Biochemist: A proline in a surface loop, flanked by helices rich in charged residues, marks this site on a bacterial DUF1249 domain-containing protein. The binder is an antibody Fv.

The target: MPHRFDISRIIALLKKNPLTSKVEILTLDEIERRGFYKLRCTLISSKYKLDIKYIKTENDFLYSYQLYANRDVARWDNEPHYPNLRNYPHHYHYKENVSASEFSGEPIEDIKKVFSLVSEIIDSI

The starting Fv: VH: EVQLVESGGGLVQPGGSLRLSCAASGFTLRKYLIHWVRKAPGKGLEWVARILKLVNNTRYADSVKGRFTISADTSKNTAYLQMNSLRAEDTAVYYCSRGNSPTDDVFHYWGQGTLVTVSS VL: DIQMTQSPSSLSASVGDRVTITCRASQDIYDELAWYQEKPGKAPKLLIYSADKLQSGVPSRFSGSRSGTDFTLTISSLQPEDFATYYCQQYFSNPVTFGQGTKVEIK

Folding the sequences together gives this model.
């Protein structure tokens, strides 16, 4: 669970990033202490999009950062499917492999890491 | 050993032009936001412009928009600030700077600066 | 644009003094604030980032704190090399902006 979840701060951070050309709010559903959020960040390279999903319940916080173009490229998420990886449940999908990620589950921190990694991925393609 | 070295400063008349260079070493310049920041005599620090060459994204302070152009040459690992229609208030030491990460707006590394004097 | 208001504009202090410099943002910037030191003839040097995180190689007598939109740089025991001008900088939104500076002078 992140210490503070602030969707307005998250959107501002996405819009500020020099890799971002557009941010769309696809879903923003909040009922009491629960929320479902889906954002789409179109990147300045124009081919790539970053879809961001958060699911917040009383006891759980799930995130997904999905980089794609015509096909999926990379994903960072915390679905609890890989208990043997370092820094469980955080993990990284790239080139049909699953590996550990250094994510904390705090959206502001993790988004900054996502954009650093995205810039490296885009530069290598 | 990240290094940034500015050059191209000098004395110029109002309405004149100068091109500043920011030579980078120890890192690949095109991957990082490169900023220009200036300090005028008796005044504070002012952000001027930035470029992320990886995606050709640029941004300018309102005070220089339309007069200054930031660019970069990846083959020379160098950023440039083309300054046109110079005014007395553009007189300053100009620094180039970058952060720790590719898209940082915190200035971890600075050059030593180059002095631009706009005087009749 | 976010305005950063620094106070005082200057102060006089002696070696060993506790020095406090304040910076206020015109809107919420969370912890997206940095502090810099500038000496004549030298480039600025980053001291603090994220409001309270000490940059590598900076002496521990420097510290930063936040209360809402008010930010403080503290030098616990002023040293001869600390006589300089200090700037805060917000990096929450574009364009990034600096405070007007605080000159710390020898008393």
């Amino acid at each position: 669970m992140p210490h503070r979840f602030d969707i307005s701060r998250i959107i501002a951070l996405l819009k500020k990033n020099p890799l971002t050309s557009k941010v769309e709010i696809l879903t923003l559903d909040e009922i009491e202490r629960r929320g479902f959020y889906k954002l789409r960040c179109t990147l300045i390279s124009s081919k790539y999009k970053l879809d961001i999903k958060y699911i917040k319940t009383e006891n759980d916080f799930l995130y997904s950062y999905q980089l794609y173009a015509n096909r999926d490229v990379a994903r960072w998420d915390n679905e609890p499917h890989y208990p043997n990886l370092r820094n469980y449940p955080h993990h990284y999908h790239y080139k049909e492999n699953v590996s550990a990620s250094e994510f904390s589950g705090e959206p502001i921190e993790d988004i900054k890491k996502v954009f650093s990694l995205v810039s490296e991925i885009i530069d290598s393609i | 050993e990240v290094q940034l070295v500015e050059s191209g400063g000098g004395l110029v008349q109002p309405g004149g032009s100068l091109r500043l260079s920011c030579a980078a070493s120890g890192f690949t310049l095109r991957k990082y936001l490169i900023h220009w920041v200036r300090k005028a005599p008796g005044k504070g620090l002012e952000w001027v412009a930035r470029i992320l060459k990886l995606v050709n994204n640029t941004r300018y302070a309102d005070s220089v928009k339309g007069r200054f152009t930031i660019s970069a040459d990846t083959s020379k690992n160098t950023a440039y600030l083309q300054m046109n229609s110079l005014r007395a208030e553009d007189t300053a030491v100009y620094y180039c700077s970058r952060g720790n990460s590719p898209t940082d707006d915190v200035f971890h590394y600075w050059g030593q600066g180059t002095l631009v004097t706009v005087s009749s | 644009d976010i305005q950063m208001t620094q106070s005082p504009s200057s102060l006089s202090a002696s070696v060993g003094d506790r020095v406090t410099i304040t910076c206020r943002a015109s809107q919420d910037i969370y912890d997206e604030l940095a502090w810099y030191q500038e000496k004549p003839g030298k480039a600025p040097k980053l001291l603090i980032y994220s409001a309270d995180k000490l940059q590598s190689g900076v002496p521990s007598r420097f510290s930063g704190s936040r209360s809402g939109t008010d930010f403080t740089l503290t030098i616990s025991s002023l040293q001869p090399e600390d006589f300089a001008t200090y700037y805060c900088q917000q990096y929450f939104s574009n364009p990034v902006t600096f405070g007007q500076g605080t000159k710390v002078e020898i008393k």

Structural biologist: All structures and outcomes here are computed, and none is measured. Numbering runs sequentially along each chain; H: and L: mark the heavy and light chains, and target residues have no prefix. The heavy chain covers that proline, Pro18, and reaches Asp123, while the light chain meets Asp6, Arg9 and Lys16.

Biochemist: What happens with H:R30I + H:N57T + L:Y30W?

Structural biologist: It comes out far behind the start in the prediction, with no reliable binding arrangement. The mutations remove H:Arg30's salt bridge to Asp123, alter H:Asn57 beside Pro18 and Ile44, and replace L:Tyr30, which hydrogen-bonds to Asp6 and rests against Arg9. Their effects can't be separated.

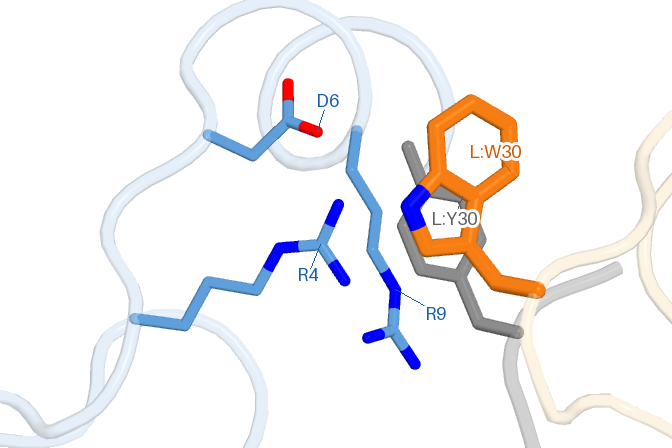
L:Y30W near Arg4, Asp6 and Arg9, with the old side chain gray, the new one orange and target residues blue. These views use one predicted model apiece and draw its polar contacts as dashes; some don't hold up in repeat predictions, and the text doesn't count them.

Biochemist: And H:L52F + H:N57W + L:N94W?

Structural biologist: This also falls far behind, and its placement is uncertain. In CDR-H2, H:Leu52 lies against Pro18 and Leu19, with H:Asn57 alongside; L:Asn94 grazes Lys16. Introducing bulky rings together may crowd the interface.

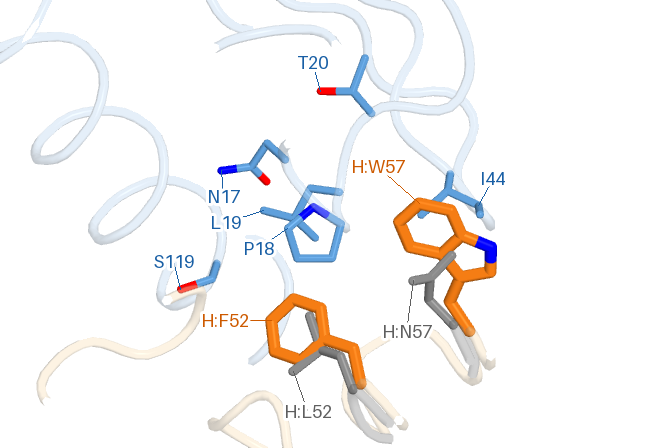
H:N57W and H:L52F with the target's Asn17 to Thr20 and Ile44.

Biochemist: What about H:N57R alone?

Structural biologist: It comes out level. Arginine keeps the contacts with Pro18 and Ile44 and adds hydrogen bonds to the backbone of Pro18 and Thr20. Those bring no evident gain, perhaps because water serves that backbone equally well.

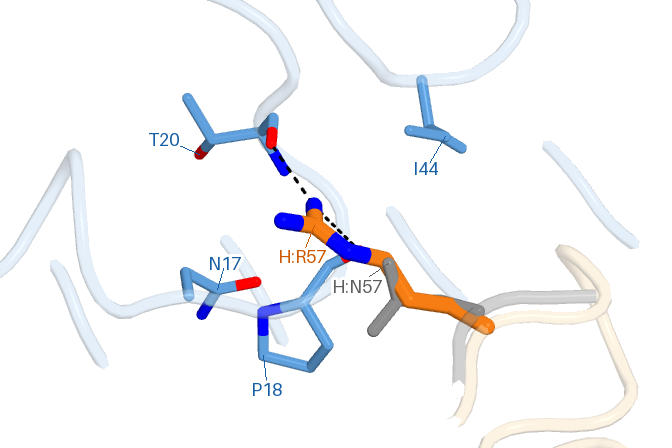
H:N57R beside Pro18, Thr20 and Ile44.

Biochemist: How does L:Y30K fare, in CDR-L1?

Structural biologist: Far behind in the prediction: this single mutation leaves the Fv without a dependable pose. Tyrosine offers a hydrogen bond to Asp6 and a flat ring for Arg9, and that combination probably matters. Lysine could pair with Asp6, but lacks the ring and brings positive charge near Arg9.

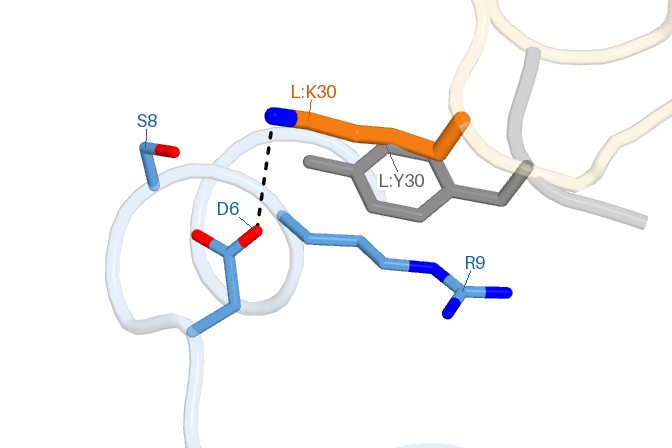
L:Y30K with Asp6, Ser8 and Arg9.

Biochemist: And L:S93T, in CDR-L3?

Structural biologist: The prediction is essentially unchanged. Serine only brushes Lys16, and threonine makes no lasting contact, so little seems to be at stake.

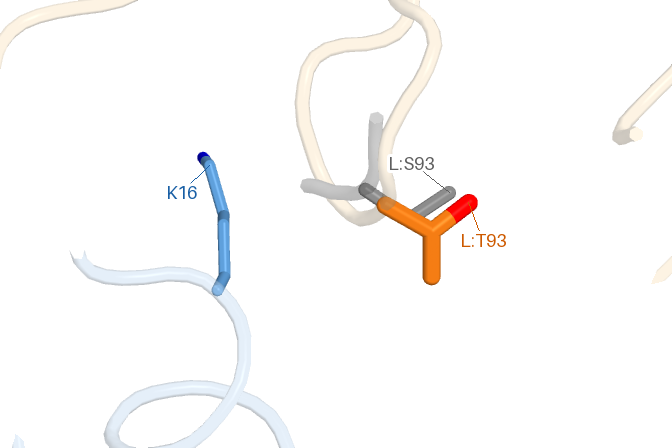
L:S93T near Lys16.

Biochemist: What does H:P102L do in CDR-H3?

Structural biologist: It comes out ahead and becomes the running best. Proline skims Ser116 and Ser119; leucine lightly reaches Asn17, Pro18, Leu19, Phe115 and Ser119. H:Thr103 shifts from Pro18 to Lys112, and H:Asp104 forms a salt bridge with Lys112. Meanwhile H:Asp105 loses its bridge to Lys16, and H:Lys31 its packing against Asp123. The gain may come from the rearranged loop as much as from leucine itself.

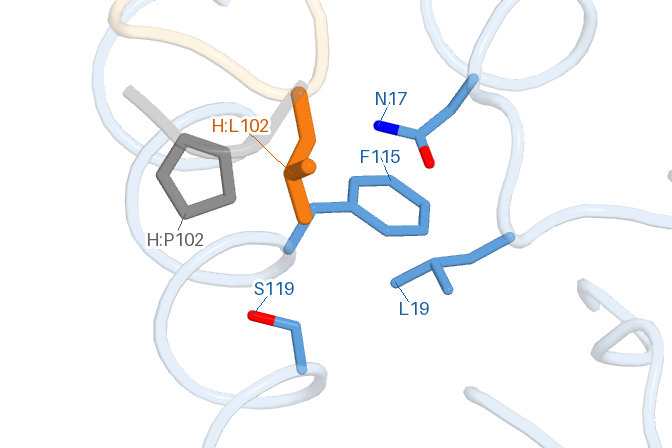
H:P102L near Asn17, Leu19, Phe115 and Ser119, with the old binder laid onto the new pose.

Biochemist: With that leucine in place, what about H:R30E + H:R50S + L:Y30N?

Structural biologist: The variant lands far behind, with no trustworthy pose. Glutamate puts negative charge where H:Arg30 pairs with Asp123, serine shortens H:Arg50 at the fringe of Lys16 and Pro18, and asparagine removes the ring over Arg9. Any of these could contribute.

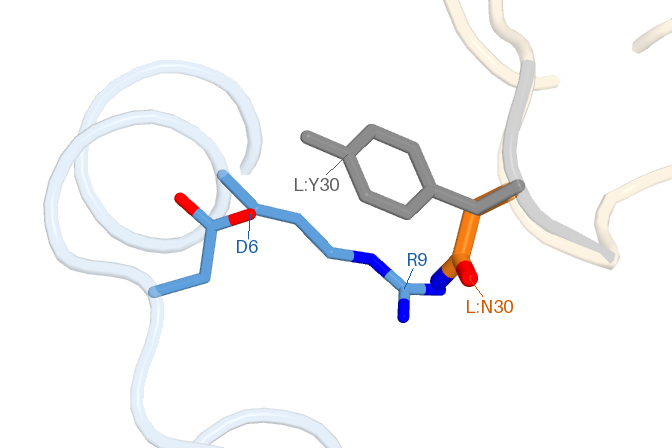
L:Y30N near Asp6 and Arg9, with the variant laid onto the earlier design's pose.

Biochemist: And H:T28I, in CDR-H1?

Structural biologist: It draws level with the running best. Neither side chain stays in contact with the target, so the added hydrophobic surface has no apparent partner.

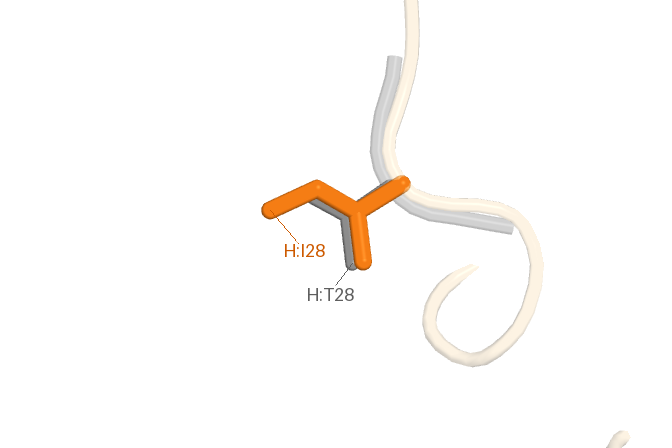
H:T28I, with no target residue close enough to draw.

Biochemist: What comes of H:T103A + L:Y30P + L:D31N?

Structural biologist: The prediction puts it far behind and can't place it reliably. Alanine trims the side chain resting on Lys112, proline replaces L:Tyr30, and asparagine removes the charge that L:Asp31 pairs with Arg9. Weakened support around Arg9 is a plausible cause, though not an isolated one.

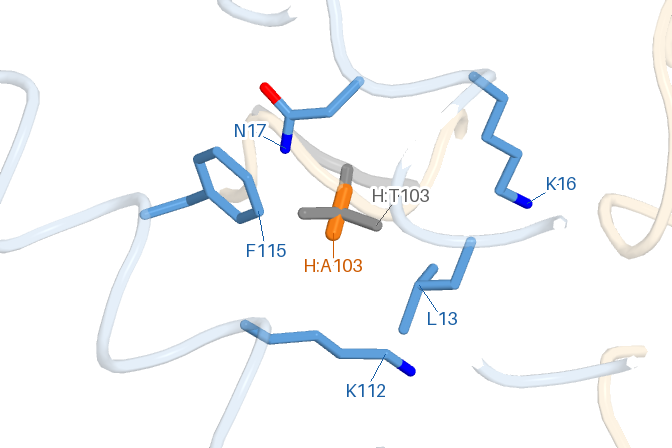
H:T103A with Lys16, Asn17, Lys112 and Phe115.

Biochemist: How about H:L102P + H:T103H + L:Y91D?

Structural biologist: This comes out ahead in the prediction, and all its mutations carry forward into the new running best. The restored proline makes no lasting contact, but H:His103 occupies the patch leucine only brushed. It hydrogen-bonds to Asn17 and Ser119 and nestles against Asn17, Pro18, Leu19 and Phe115; a ring with polar nitrogens suits that mixed surface. L:Asp91 keeps tyrosine's backbone hydrogen bond with Lys16 and adds a salt bridge to it. H:Asp104 lets go of Lys112, and H:Asn57 of Pro18. Histidine and aspartate both look useful, but neither can take sole credit.

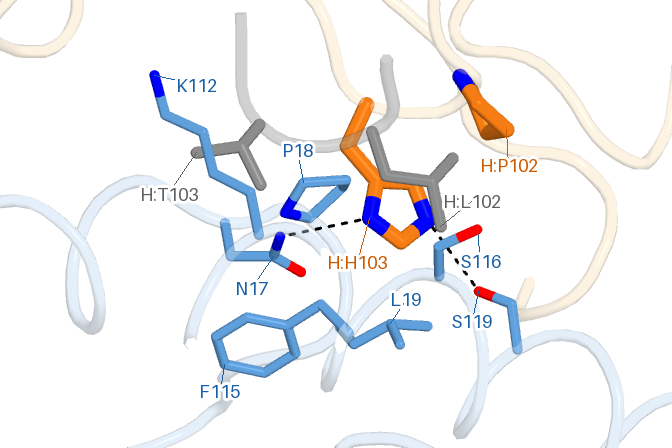
H:T103H and H:L102P among Asn17, Pro18, Leu19, Phe115 and Ser119.

Biochemist: From there, H:L54I + H:V55P + L:E32I?

Structural biologist: It trails far behind. H:Ile54 still meets Ser119, now through a backbone hydrogen bond, and Asp123. H:Pro55 keeps valine's contact with Leu19 but loses Ile44, and L:Ile32 merely leans on Arg9 where glutamate formed a salt bridge. The links from H:Lys31 to Asp123 and L:Tyr30 to Asp6 also go, while H:Arg50 trades its hydrogen bond to the Lys16 backbone for likely charge repulsion. New CDR-H3 contacts with Lys112 and Lys16 apparently don't compensate.

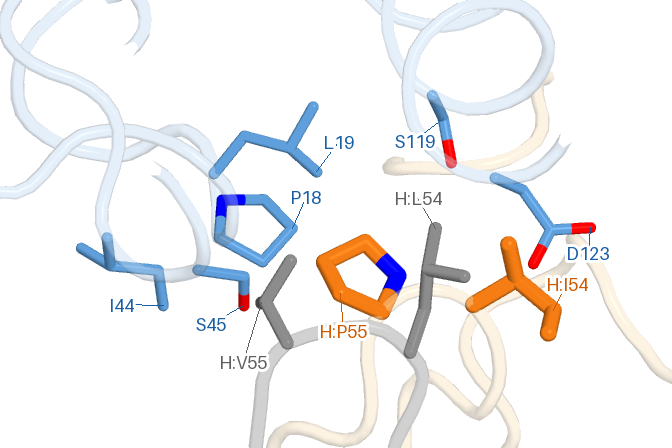
H:V55P and H:L54I near Leu19, Ile44, Ser119 and Asp123.

Biochemist: What about H:N100K?

Structural biologist: The prediction stays about level. Although this is CDR-H3, neither residue holds a contact with the target, which probably explains the indifference.

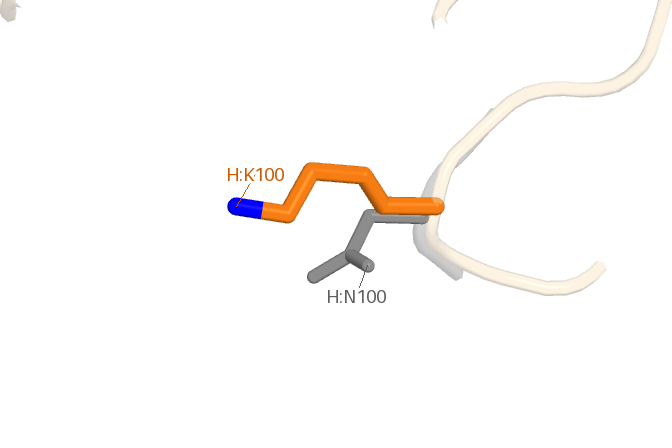
H:N100K, with no target residue near enough to show.

Biochemist: And H:L54N + H:N57M + H:H103V?

Structural biologist: That comes out far behind the running best. H:Asn54 hydrogen-bonds to Ser119 and stays against Asp123, and H:Met57 keeps Ile44. Valine, however, retains only Pro18 from histidine's network. H:Lys31 and L:Asp91 lose their salt bridges, although H:Asp105 regains one with Lys16. Losing histidine is my main suspect, but it doesn't change alone.

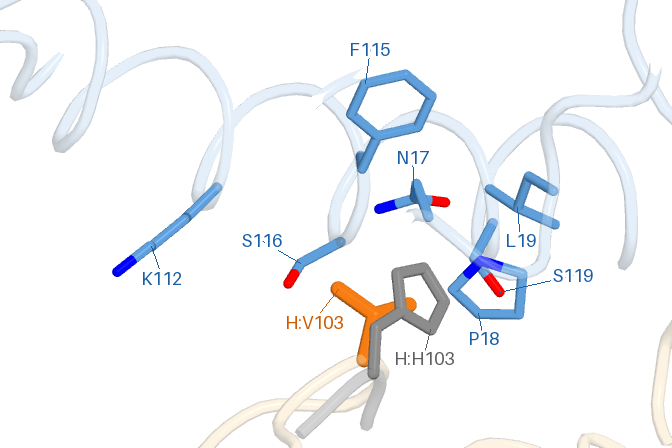
H:H103V facing Asn17, Pro18, Leu19, Phe115 and Ser119.

Biochemist: What does H:K31W give, in CDR-H1?

Structural biologist: It falls behind in the prediction. Tryptophan lies against Asp123 and hydrogen-bonds to it, replacing lysine's salt bridge, and H:Asn57 returns to Pro18. A bulky neutral ring may suit this acidic stretch less well than a flexible positive side chain.

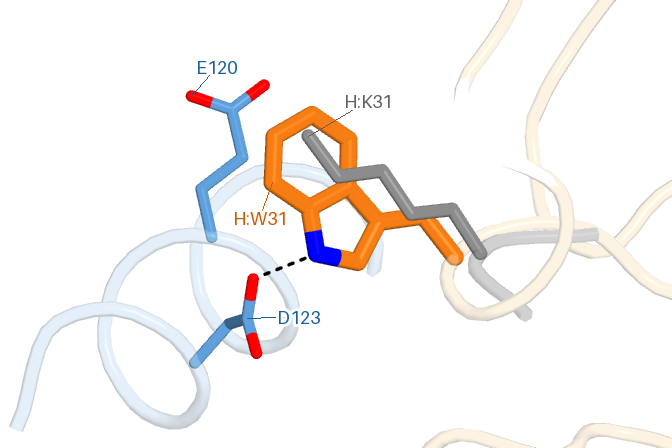
H:K31W beside Glu120 and Asp123.

Biochemist: And H:H103A + L:D31W + L:N94K?

Structural biologist: The variant comes out behind. Alanine reaches only Pro18, giving up histidine's hydrogen bonds. L:Trp31 lies against Arg4 and Arg9 in place of the Arg9 salt bridge, and L:Lys94 presses closer than asparagine to Lys16, a like charge. The heavy chain gains packing with Glu120, Pro18 and Ser116, seemingly too little to offset the polar losses.

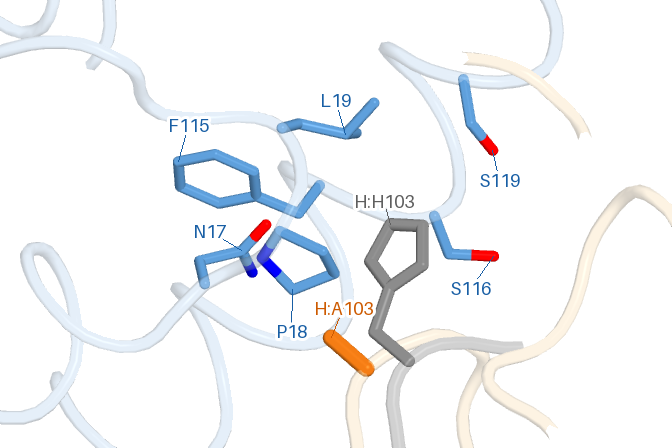
H:H103A with Asn17, Pro18, Leu19, Phe115 and Ser119.

Biochemist: How does H:L54S do?

Structural biologist: It comes out about even. Leucine rests against Ser119 and Asp123, whereas serine just grazes Ser119, so bulk here seems dispensable. H:Lys31 loses its bridge to Asp123, while H:Asp105 gains one to Lys16 and H:Asn57 regains Pro18. These may balance out, which cautions against treating that lysine's bridge as essential.

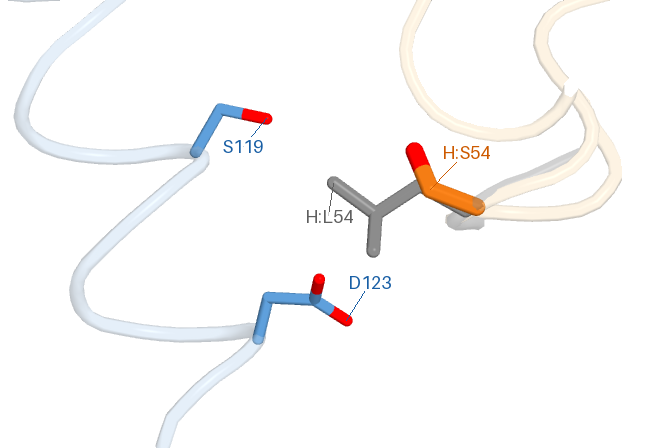
H:L54S near Ser119 and Asp123.

Biochemist: Which design is best overall?

Structural biologist: The one differing from the start by H:T103H + L:Y91D. It comes out far ahead of the start in the prediction, with a confidently modelled interface, though whether it really binds is unknown.

Its sequence: VH: EVQLVESGGGLVQPGGSLRLSCAASGFTLRKYLIHWVRKAPGKGLEWVARILKLVNNTRYADSVKGRFTISADTSKNTAYLQMNSLRAEDTAVYYCSRGNSPHDDVFHYWGQGTLVTVSS VL: DIQMTQSPSSLSASVGDRVTITCRASQDIYDELAWYQEKPGKAPKLLIYSADKLQSGVPSRFSGSRSGTDFTLTISSLQPEDFATYYCQQDFSNPVTFGQGTKVEIK

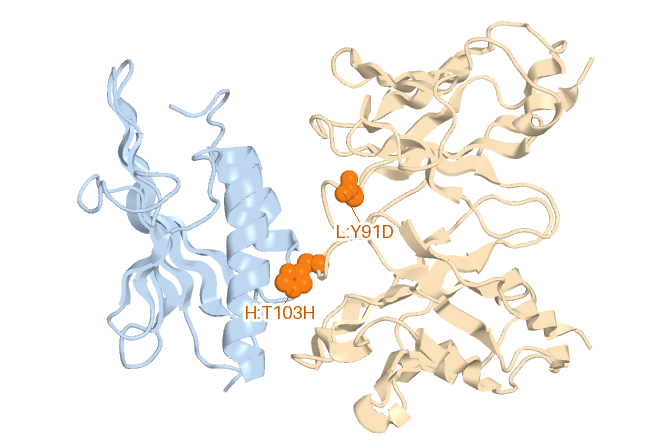
The final complex, with the target pale blue, the binder pale orange and the side chains that differ from the start as orange spheres.

Biochemist: So what does this target want from a binder?

Structural biologist: The predictions favor a ring that can hydrogen-bond, H:His103, between Asn17, Phe115 and Ser119, together with an acid, L:Asp91, at Lys16. Around Pro18, Leu19 and Ile44 they favor keeping the aliphatic H:Leu33, H:Leu52 and H:Val55. Arg9 is served by the acids L:Asp31 and L:Glu32 and by L:Tyr30, which also reaches Asp6, while Asp123 is matched by the positive H:Arg30 and H:Lys31.

They tolerate some change at H:Thr28, H:Leu54, H:Asn57, H:Asn100 and L:Ser93. They most directly disfavor lysine in place of L:Tyr30 and tryptophan in place of H:Lys31. On the weaker evidence of combined mutations, they also argue against shrinking H:His103, removing the acids around Arg9, or crowding several large rings around the Pro18 loop.